The target was the ribosomal protein L7Ae family protein from Clostridia.

Target sequence: MKPDKVLSLLGLSKKAGKIESGNFCVEKAVKAGKAYLVLIANDASANTKKDIENMCSYYEVPWKFYGDKDSLGTAIGNEYRVCVALTDEGFAKAIEKLL

Starting nanobody, numbered sequentially along the chain: EVQLVESGGGLVKPGGSLRLSCAASGFTISDYILAWFRQAPGKEREFVSAILIDGSTLYADSVKGRFTISRDNAKNSLYLQMNSLRAEDTAVYYCAAEVYPPGQSSPDYWGQGTLVTVSS

The two are predicted to dock like this:
Amino acid sequence: MKPDKVLSLLGLSKKAGKIESGNFCVEKAVKAGKAYLVLIANDASANTKKDIENMCSYYEVPWKFYGDKDSLGTAIGNEYRVCVALTDEGFAKAIEKLL
Amino acid sequence: EVQLVESGGGLVKPGGSLRLSCAASGFTISDYILAWFRQAPGKEREFVSAILIDGSTLYADSVKGRFTISRDNAKNSLYLQMNSLRAEDTAVYYCAAEVYPPGQSSPDYWGQGTLVTVSS
């Protein structure tokens, strides 16, 4: 089976130190102006989705739904992750191109 | 068996050039994201460059304009052209293939490394 290109690039982003994950760290990165793209798990709760979308809209950070909590977490070597933030513009643009 | 074997490291003076090679076997490199990382003595391994499946490239800010990543799919090989070398480029350089397995973690593939020393 071919590897998922987005999830593979998330794995590289983690190894490169260019990703934050989870509600708290993603919120911190977005508010600090360090986030260039946020991915939200499709199976995140409605409240979590709404909160993240509203925050990203306010701070003008692009966001997309992708995968699920299990796949996002596994891609970066963690357990379930509801969301991730790309903290490097090059990595973020490369991922957006695949979405 | 998957293998990544780096070569081309050596001693070079500041301002010099080296070309690193990474020969891959056991998988088709065009199906994977390929990257170079480096580790200086006493420091953590850091990202240097990547070439994506579609051929687009990423570089760490510290090497932009000086290093060029490339691949040759026919030879199943990855390259790093390093120009305008500086003392801070001294490190062991690693070739890596980024793998995200469906459903279960599988190991990322790393080479054994090749030493680059930049010294006057």
């Amino acid at each position: 089976m071919k590897p998922d290109k987005v999830l593979s690039l998330l794995g590289l982003s983690k190894k490169a130190g260019k990703i934050e994950s989870g509600n708290f760290c993603v919120e911190k990165a977005v508010k600090a102006g360090k986030a260039y793209l946020v991915l939200i798990a499709n199976d995140a709760s409605a409240n979590t989705k709404k909160d993240i979308e509203n925050m990203c809209s306010y701070y003008e950070v692009p966001w997309k739904f992708y995968g699920d909590k299990d796949s996002l977490g596994t891609a970066i070597g963690n357990e379930y992750r509801v969301c991730v933030a790309l903290t490097d513009e090059g990595f973020a643009k490369a991922i957006e191109k695949l979405l | 068996e998957v293998q990544l074997v780096e070569s081309g490291g050596g001693l070079v003076k500041p301002g010099g050039s080296l070309r690193l090679s990474c020969a891959a076997s056991g998988f088709t490199i065009s199906d994977y994201i390929l990257a170079w990382f480096r580790q200086a003595p006493g420091k953590e391994r850091e990202f240097v460059s990547a070439i994506l499946i579609d051929g687009s490239t990423l570089y760490a800010d510290s090497v932009k304009g000086r290093f060029t990543i490339s691949r040759d799919n026919a030879k199943n090989s990855l390259y790093l052209q390093m120009n305008s070398l500086r003392a801070e480029d001294t490190a062991v350089y690693y070739c890596a293939a980024e793998v995200y397995p469906p459903g279960q973690s599988s190991p990322d593939y790393w080479g054994q490394g090749t030493l680059v020393t930049v010294s006057s």

All structures and binding outcomes described here were predicted by computer rather than measured.

## Design 1: Positions 31, 99 and 105

The mutations D31N, V99G and S105T were computed to be unfavorable against the starting nanobody. Binder positions 31 and 105 lost faint contacts with target Pro3 and Thr74, while Gly99 only grazed target Ser8. The binder also shifted, taking its Tyr32, Phe47 and Ile53 off target Pro3, Leu12 and Lys5, which may have mattered more. The starting sequence remained the template, the best design so far and the basis for the next.

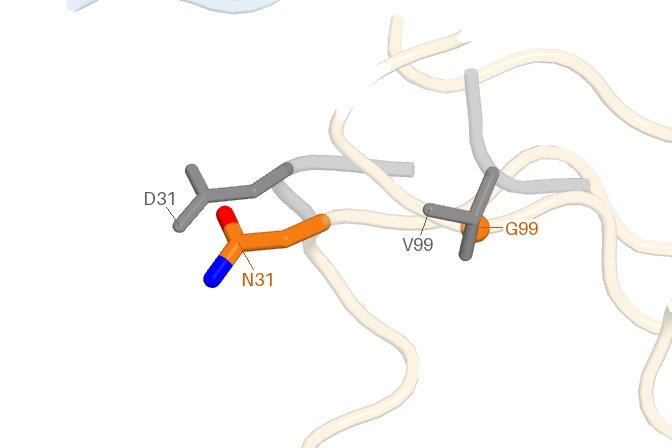
D31N and V99G, with no target residue near enough to draw; close-ups show old side chains in gray, new ones in orange and target residues in blue. In every panel, a dashed line is a polar contact in that particular model; some don't hold up in repeat predictions, and the text doesn't count them.

## Design 2: Positions 98 and 108

Together, E98F and D108E were computed to be strongly favorable. Binder Glu98 had lain against target Ser8 and Leu12 and formed a salt bridge with Lys15. Phe98 gave up that bridge and covered target Gly11, Leu12 and Lys15, while binder Glu108 maintained the bridge Asp108 had made to the same lysine.

A ring plausibly suited this largely nonpolar patch of helix better than a carboxylate, although neither mutation was tested alone. Both entered the template.

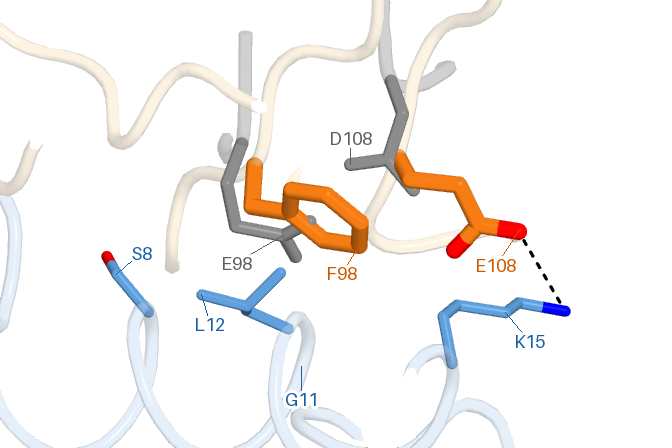
E98F and D108E beside target Ser8, Gly11, Leu12 and Lys15.

## Design 3: Positions 100 and 108

Y100P with E108D was computed to be strongly unfavorable. Binder Tyr100 had rested against target Leu7, Ser71, Thr74 and Ala75, with its backbone hydrogen-bonded to target Asp4 and Ser8. Pro100 met only target Pro3 in a shifted pose, while binder Asp108 kept the salt bridge. Proline lacks both an aromatic ring and a backbone NH, making it the likelier cause.

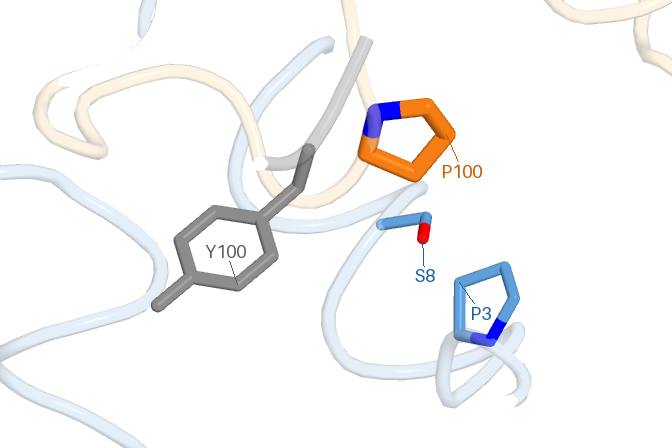
Y100P near target Pro3 and Ser8, with the old binder overlaid on the new pose.

## Design 4: Positions 98, 101 and 108

The combination of F98Y, P101H and E108Q was computed to be highly unfavorable. Binder Tyr98 retained the phenylalanine's contacts, and His101 met target Pro3 where Pro101 had met Met1. Neutral Gln108 lost the salt bridge to target Lys15. That loss, or the cost of burying a hydroxyl at binder position 98, could explain the result.

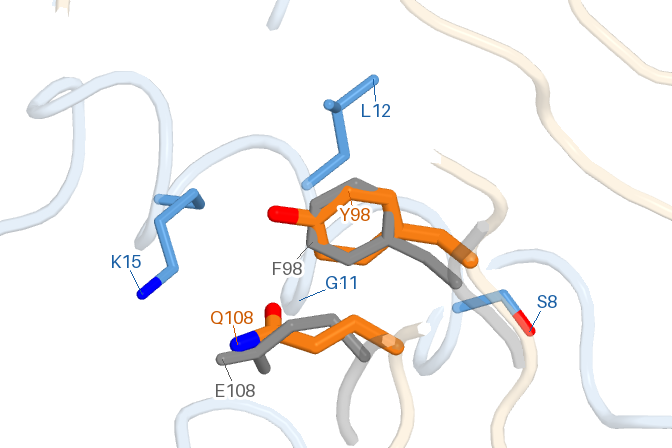
F98Y and E108Q with target Ser8, Gly11, Leu12 and Lys15.

## Design 5: Positions 58, 98 and 108

L58Q, F98Y and E108D were computed to be very unfavorable as a set. Binder Gln58 stayed against target Phe91 and added a hydrogen bond to Asp88, but the pose moved. Tyr98 kept only target Leu12, and Asp108 bonded to target Ser8 instead of Lys15. The new hydrogen bonds apparently could not offset these losses and a broken salt bridge between binder Asp54 and target Lys97.

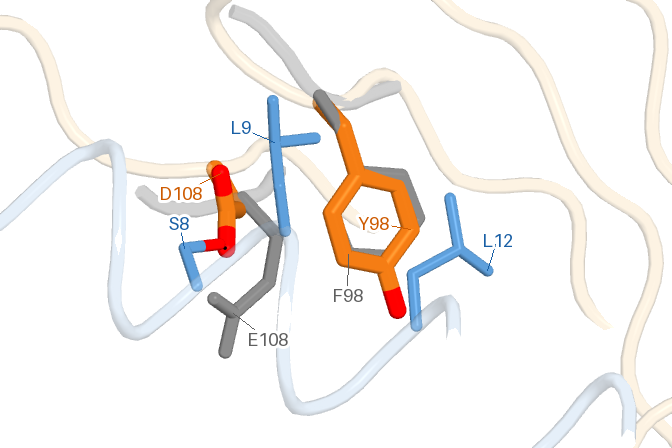
F98Y and E108D near target Ser8, Leu9 and Leu12, with the old binder overlaid on the new pose.

## Design 6: Positions 35 and 100

Pairing A35R with Y100A was computed to be strongly unfavorable. The binder could not be placed reliably, so there were no new contacts to interpret. Its Ala35 had sat just within reach of target Leu12, where a long, charged arginine might fit poorly, and Ala100 lacked the ring that had spanned two target helices.

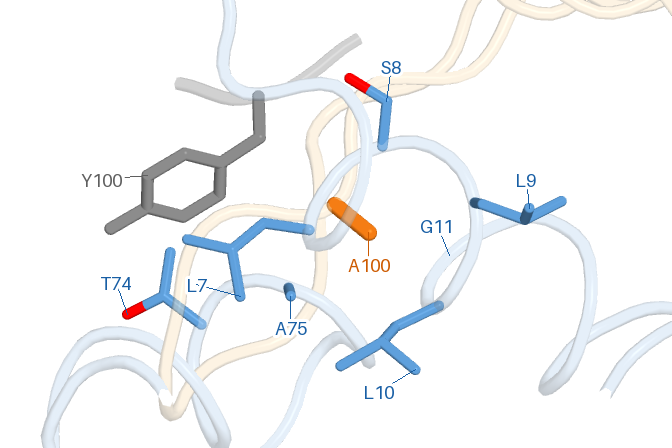
Y100A overlaid on the earlier pose, with target Leu7 through Gly11, Thr74 and Ala75.

## Design 7: Positions 33, 101 and 108

A design carrying I33W, P101F and E108D was computed to be highly unfavorable. Binder Trp33 kept target Ser8 and Leu9 but traded Leu12 for Lys5, and Phe101 lost the proline's contact with target Met1. The pose shifted, separating binder Phe37 from target Leu12 and binder Phe98 from target Gly11. Tryptophan may have been too bulky to sit flush against this helix.

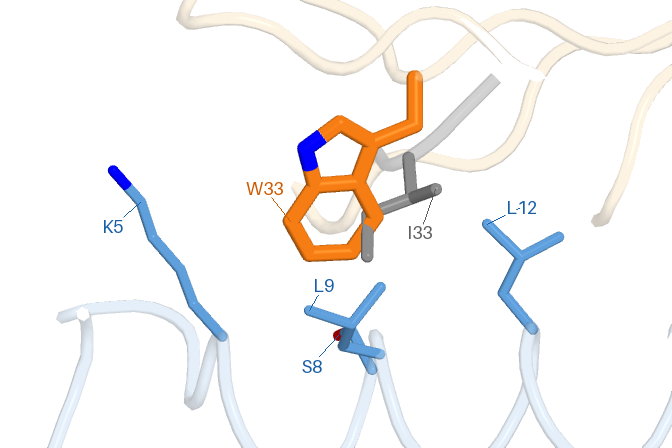
I33W among target Lys5, Ser8, Leu9 and Leu12.

## Design 8: Positions 99, 101 and 106

V99L, P101V and S106L were computed to be favorable, and all three joined the template. Binder Leu99 stayed on target Pro3, Val101 reached target Pro3 as well as Met1, and Leu106 found target Ala75 where serine had made no lasting contact. Binder Tyr100 also gained a hydrogen bond to target Thr74. Broader nonpolar coverage by the CDR3 loop probably helped, though no single mutation could be credited.

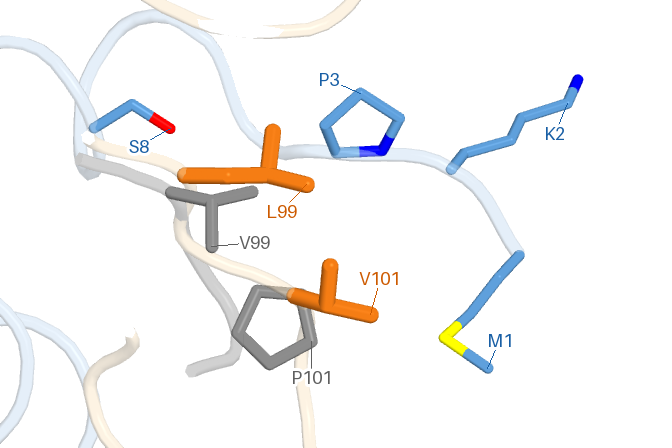
P101V and V99L beside target Met1, Lys2, Pro3 and Ser8.

## Design 9: Positions 32 and 102

Y32F plus P102V was computed to be unfavorable. Binder position 32 had no persistent target contact with either ring, and Val102 only brushed the target's N-terminus, much as proline had. The direct contacts explained little, but the hydrogen bond from binder Tyr100 to target Thr74 disappeared, suggesting an indirect cost.

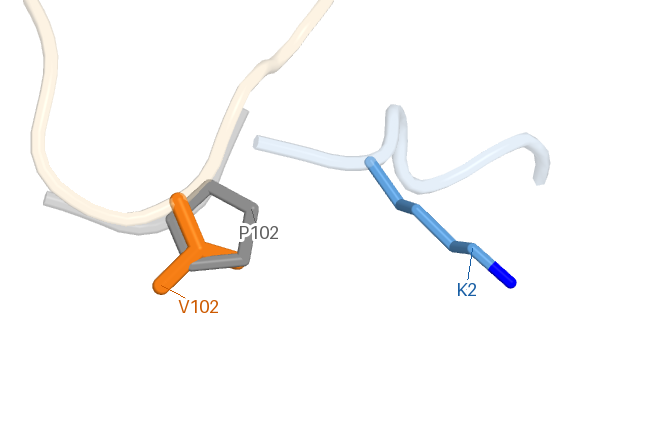
P102V next to target Lys2.

## Design 10: Positions 56 and 100

Combining S56G and Y100L was computed to be strongly unfavorable. Binder position 56 remained off the target. Leu100 preserved the backbone hydrogen bonds and the contacts with target Leu7, Ser8 and Ala75, but neither touched nor bonded to Thr74. Binder Phe98 also left target Gly11. Leucine probably lacked the reach and polar tip suited to this site, though glycine may also have loosened CDR2.

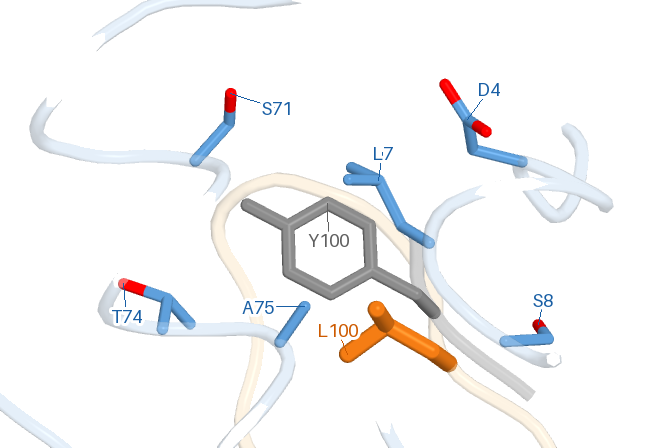
Y100L with target Asp4, Leu7, Ser8, Ser71, Thr74 and Ala75.

## Design 11: Positions 98, 99 and 100

The polar substitutions F98Q, L99T and Y100N were computed to be very unfavorable. Binder Gln98 replaced the ring's packing with hydrogen bonds to target Lys15 and the Ser8 backbone. Thr99 hardly reached target Pro3, and Asn100 fell short of target Thr74 and Ala75. Polar groups must shed water to bond at an interface, so the new bonds probably repaid little of the lost packing.

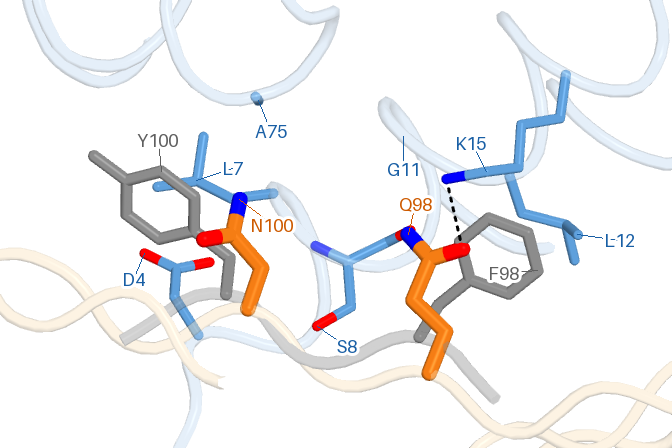
Y100N and F98Q with target Asp4, Leu7, Ser8, Gly11, Leu12, Lys15 and Ala75.

## Design 12: Positions 53 and 56

I53T and S56D were computed to be about neutral together, leaving the template unchanged. Binder Thr53 gave up most of isoleucine's contact with target Lys5, while Asp56 formed a salt bridge to target Lys97 from a previously idle position. The gain and loss may have canceled, or both may have been minor.

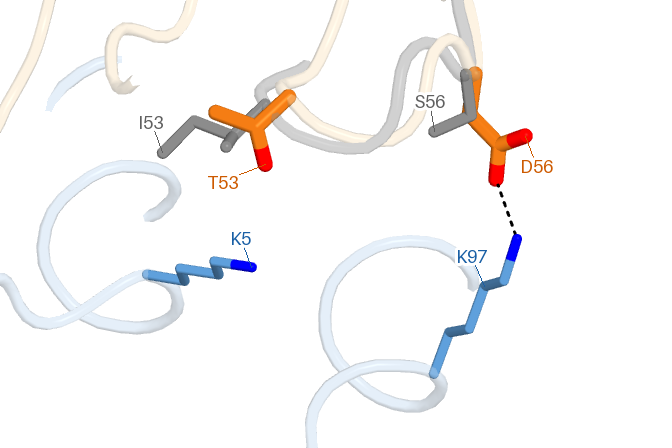
I53T and S56D with target Lys5 and Lys97.

## Design 13: Positions 98, 101 and 108

Taken together, F98M, V101I and E108D were computed to be unfavorable. Binder Met98 held target Leu12 and Lys15 but lost Gly11, whereas Ile101 and Asp108 kept their predecessors' partners. A flexible methionine may have covered the helix less well than a flat ring, but such similar contacts left the cause uncertain.

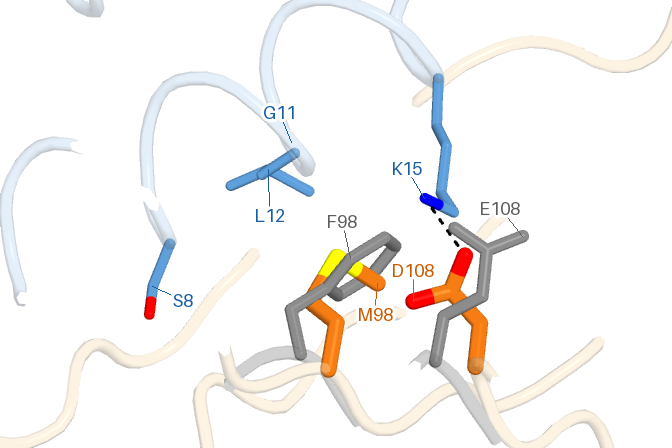
F98M and E108D beside target Ser8, Gly11, Leu12 and Lys15.

## Design 14: Positions 100 and 102

Y100I alongside P102G was computed to be highly unfavorable. Like leucine, binder Ile100 kept the backbone hydrogen bonds but lost target Thr74, and Gly102 only skimmed target Met1 and Lys2. Binder Phe37 and Phe98 also slipped off target Ala16 and Gly11. The missing tyrosine was again a likely cause, possibly compounded by a more flexible loop.

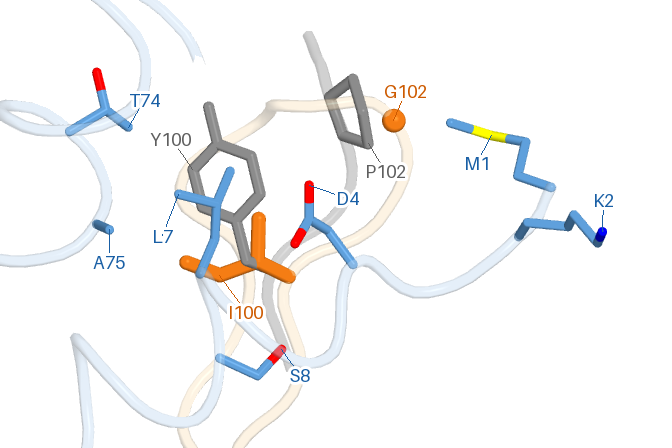
Y100I and P102G with target Met1, Lys2, Asp4, Leu7, Ser8, Thr74 and Ala75.

## Design 15: Positions 53, 58 and 100

The set I53M, L58I and Y100F was computed to be unfavorable. Binder Phe100 retained tyrosine's packing but, without the hydroxyl, lost the hydrogen bond to target Thr74. Met53 largely withdrew from target Lys5, while Ile58 added target Ala94. The setback was smaller than with leucine or isoleucine at 100, consistent with a useful ring, although the accompanying mutations differed.

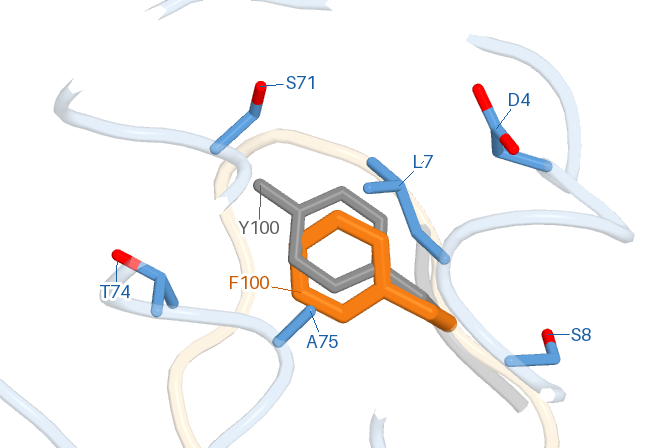
Y100F among target Asp4, Leu7, Ser8, Ser71, Thr74 and Ala75.

## Design 16: Positions 56 and 100

With S56W and Y100A, the design was computed to be unfavorable. Binder Trp56 made a new contact with target Lys97, while Ala100 kept its backbone bonds but lost target Thr74 and Ala75. Tryptophan may have partly compensated. This design lost less than those carrying Leu100 or Ile100, so side-chain size alone did not explain the pattern.

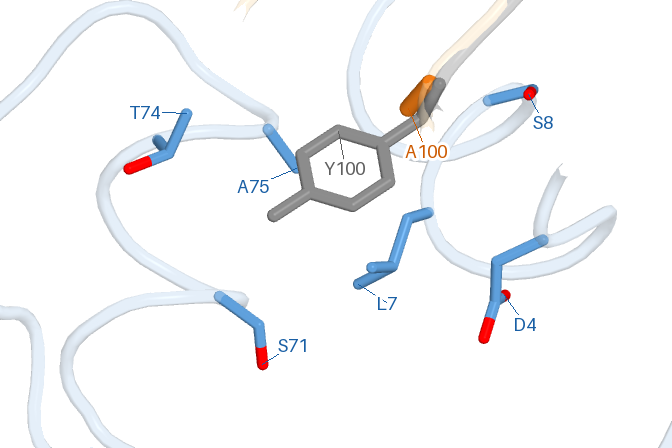
Y100A with target Asp4, Leu7, Ser8, Ser71, Thr74 and Ala75.

## Design 17: Positions 102, 105 and 107

P102V, S105G and P107I were computed to be favorable and were carried into the template. Where proline had only grazed target Lys2, binder Val102 lay against it and formed a backbone-to-backbone hydrogen bond. Binder positions 105 and 107 made no lasting target contact before or after.

P102V had not produced this bond in design 9. That suggested it depended on the surrounding sequence, perhaps because Gly105 and Ile107 let the loop settle differently.

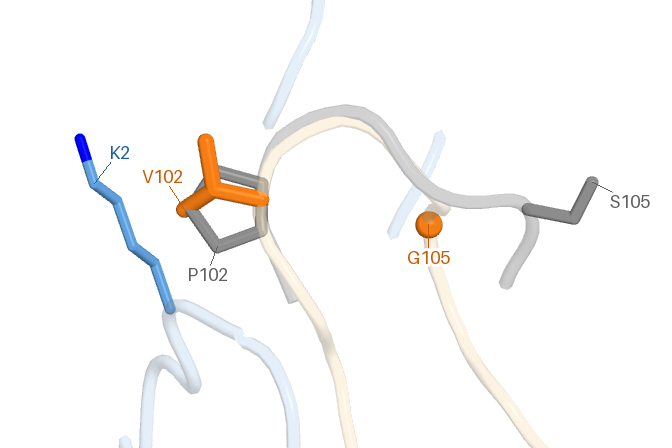
P102V and S105G with target Lys2.

## Design 18: Positions 58, 99 and 100

Introducing L58F, L99T and Y100A was computed to be unfavorable. Binder Phe58 added target Ala94, but Thr99 loosened its hold on target Pro3, and Ala100 lost target Ser71, Thr74 and Ala75. Binder Val102 also detached from target Lys2. The extra CDR2 contact apparently could not replace what CDR3 gave up.

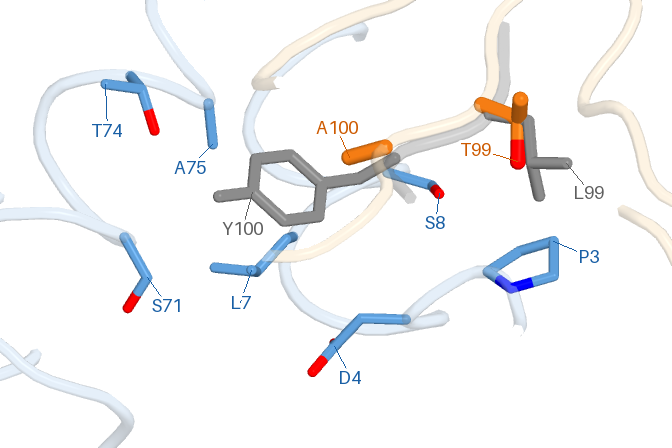
Y100A and L99T with target Pro3, Asp4, Leu7, Ser8, Ser71, Thr74 and Ala75.

## Design 19: Positions 98, 99 and 106

F98D, L99W and L106Q were computed to be strongly unfavorable in combination. Binder Asp98 formed a salt bridge with target Lys15 but no longer covered Leu12, while Trp99 stayed on target Pro3. Gln106 made only glancing contacts where leucine had by then settled against target Gly11, and binder Val102 lost target Lys2. As with the original Glu98, a charge pair seemed a poor substitute for nonpolar packing.

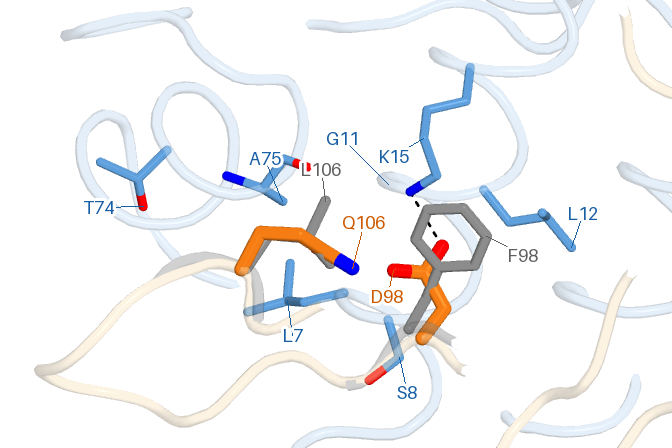
L106Q and F98D with target Leu7, Ser8, Gly11, Leu12, Lys15, Thr74 and Ala75.

## The resulting nanobody

Design 17 was the best overall, carrying E98F, V99L, P101V, P102V, S105G, S106L, P107I and D108E. It was computed to be far more favorable than the start, with a confidently predicted interface.

Final sequence: EVQLVESGGGLVKPGGSLRLSCAASGFTISDYILAWFRQAPGKEREFVSAILIDGSTLYADSVKGRFTISRDNAKNSLYLQMNSLRAEDTAVYYCAAFLYVVGQGLIEYWGQGTLVTVSS

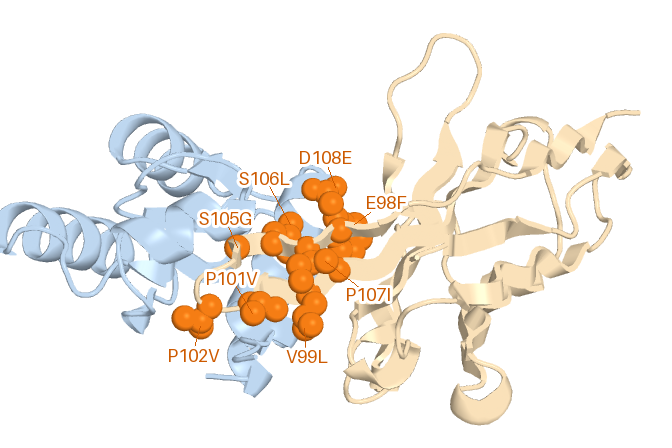
The final complex, with the target in pale blue, the binder in pale orange and side chains that differ from the start as orange spheres.

## What this target wants from a binder

The predictions favored nonpolar coverage of the target helix running from Lys5 to Ala16. Binder Ile33, Phe37, Phe47, Leu52, Phe98 and Leu106 supplied it, with Phe47 and Leu58 covering nearby target Phe91. The charge on target Lys15 was best met by binder Glu108, leaving position 98 free for phenylalanine.

Tyrosine was preferred at binder position 100, where its ring spanned target Leu7 and the Ser71 to Ala75 helix, its hydroxyl bonded to Thr74, and its backbone bonded to Asp4 and Ser8. Around it, the predictions favored aliphatic Leu99, Val101 and Val102 along the target's N-terminus, with Val102 succeeding in the company of Gly105 and Ile107.

The predictions argued against replacing binder Phe98 or Tyr100, shortening or neutralizing Glu108, and putting bulky residues at 33 or 35, although these changes were always tested alongside others. Added hydrogen bonds and salt bridges did not rescue designs that gave up the central packing.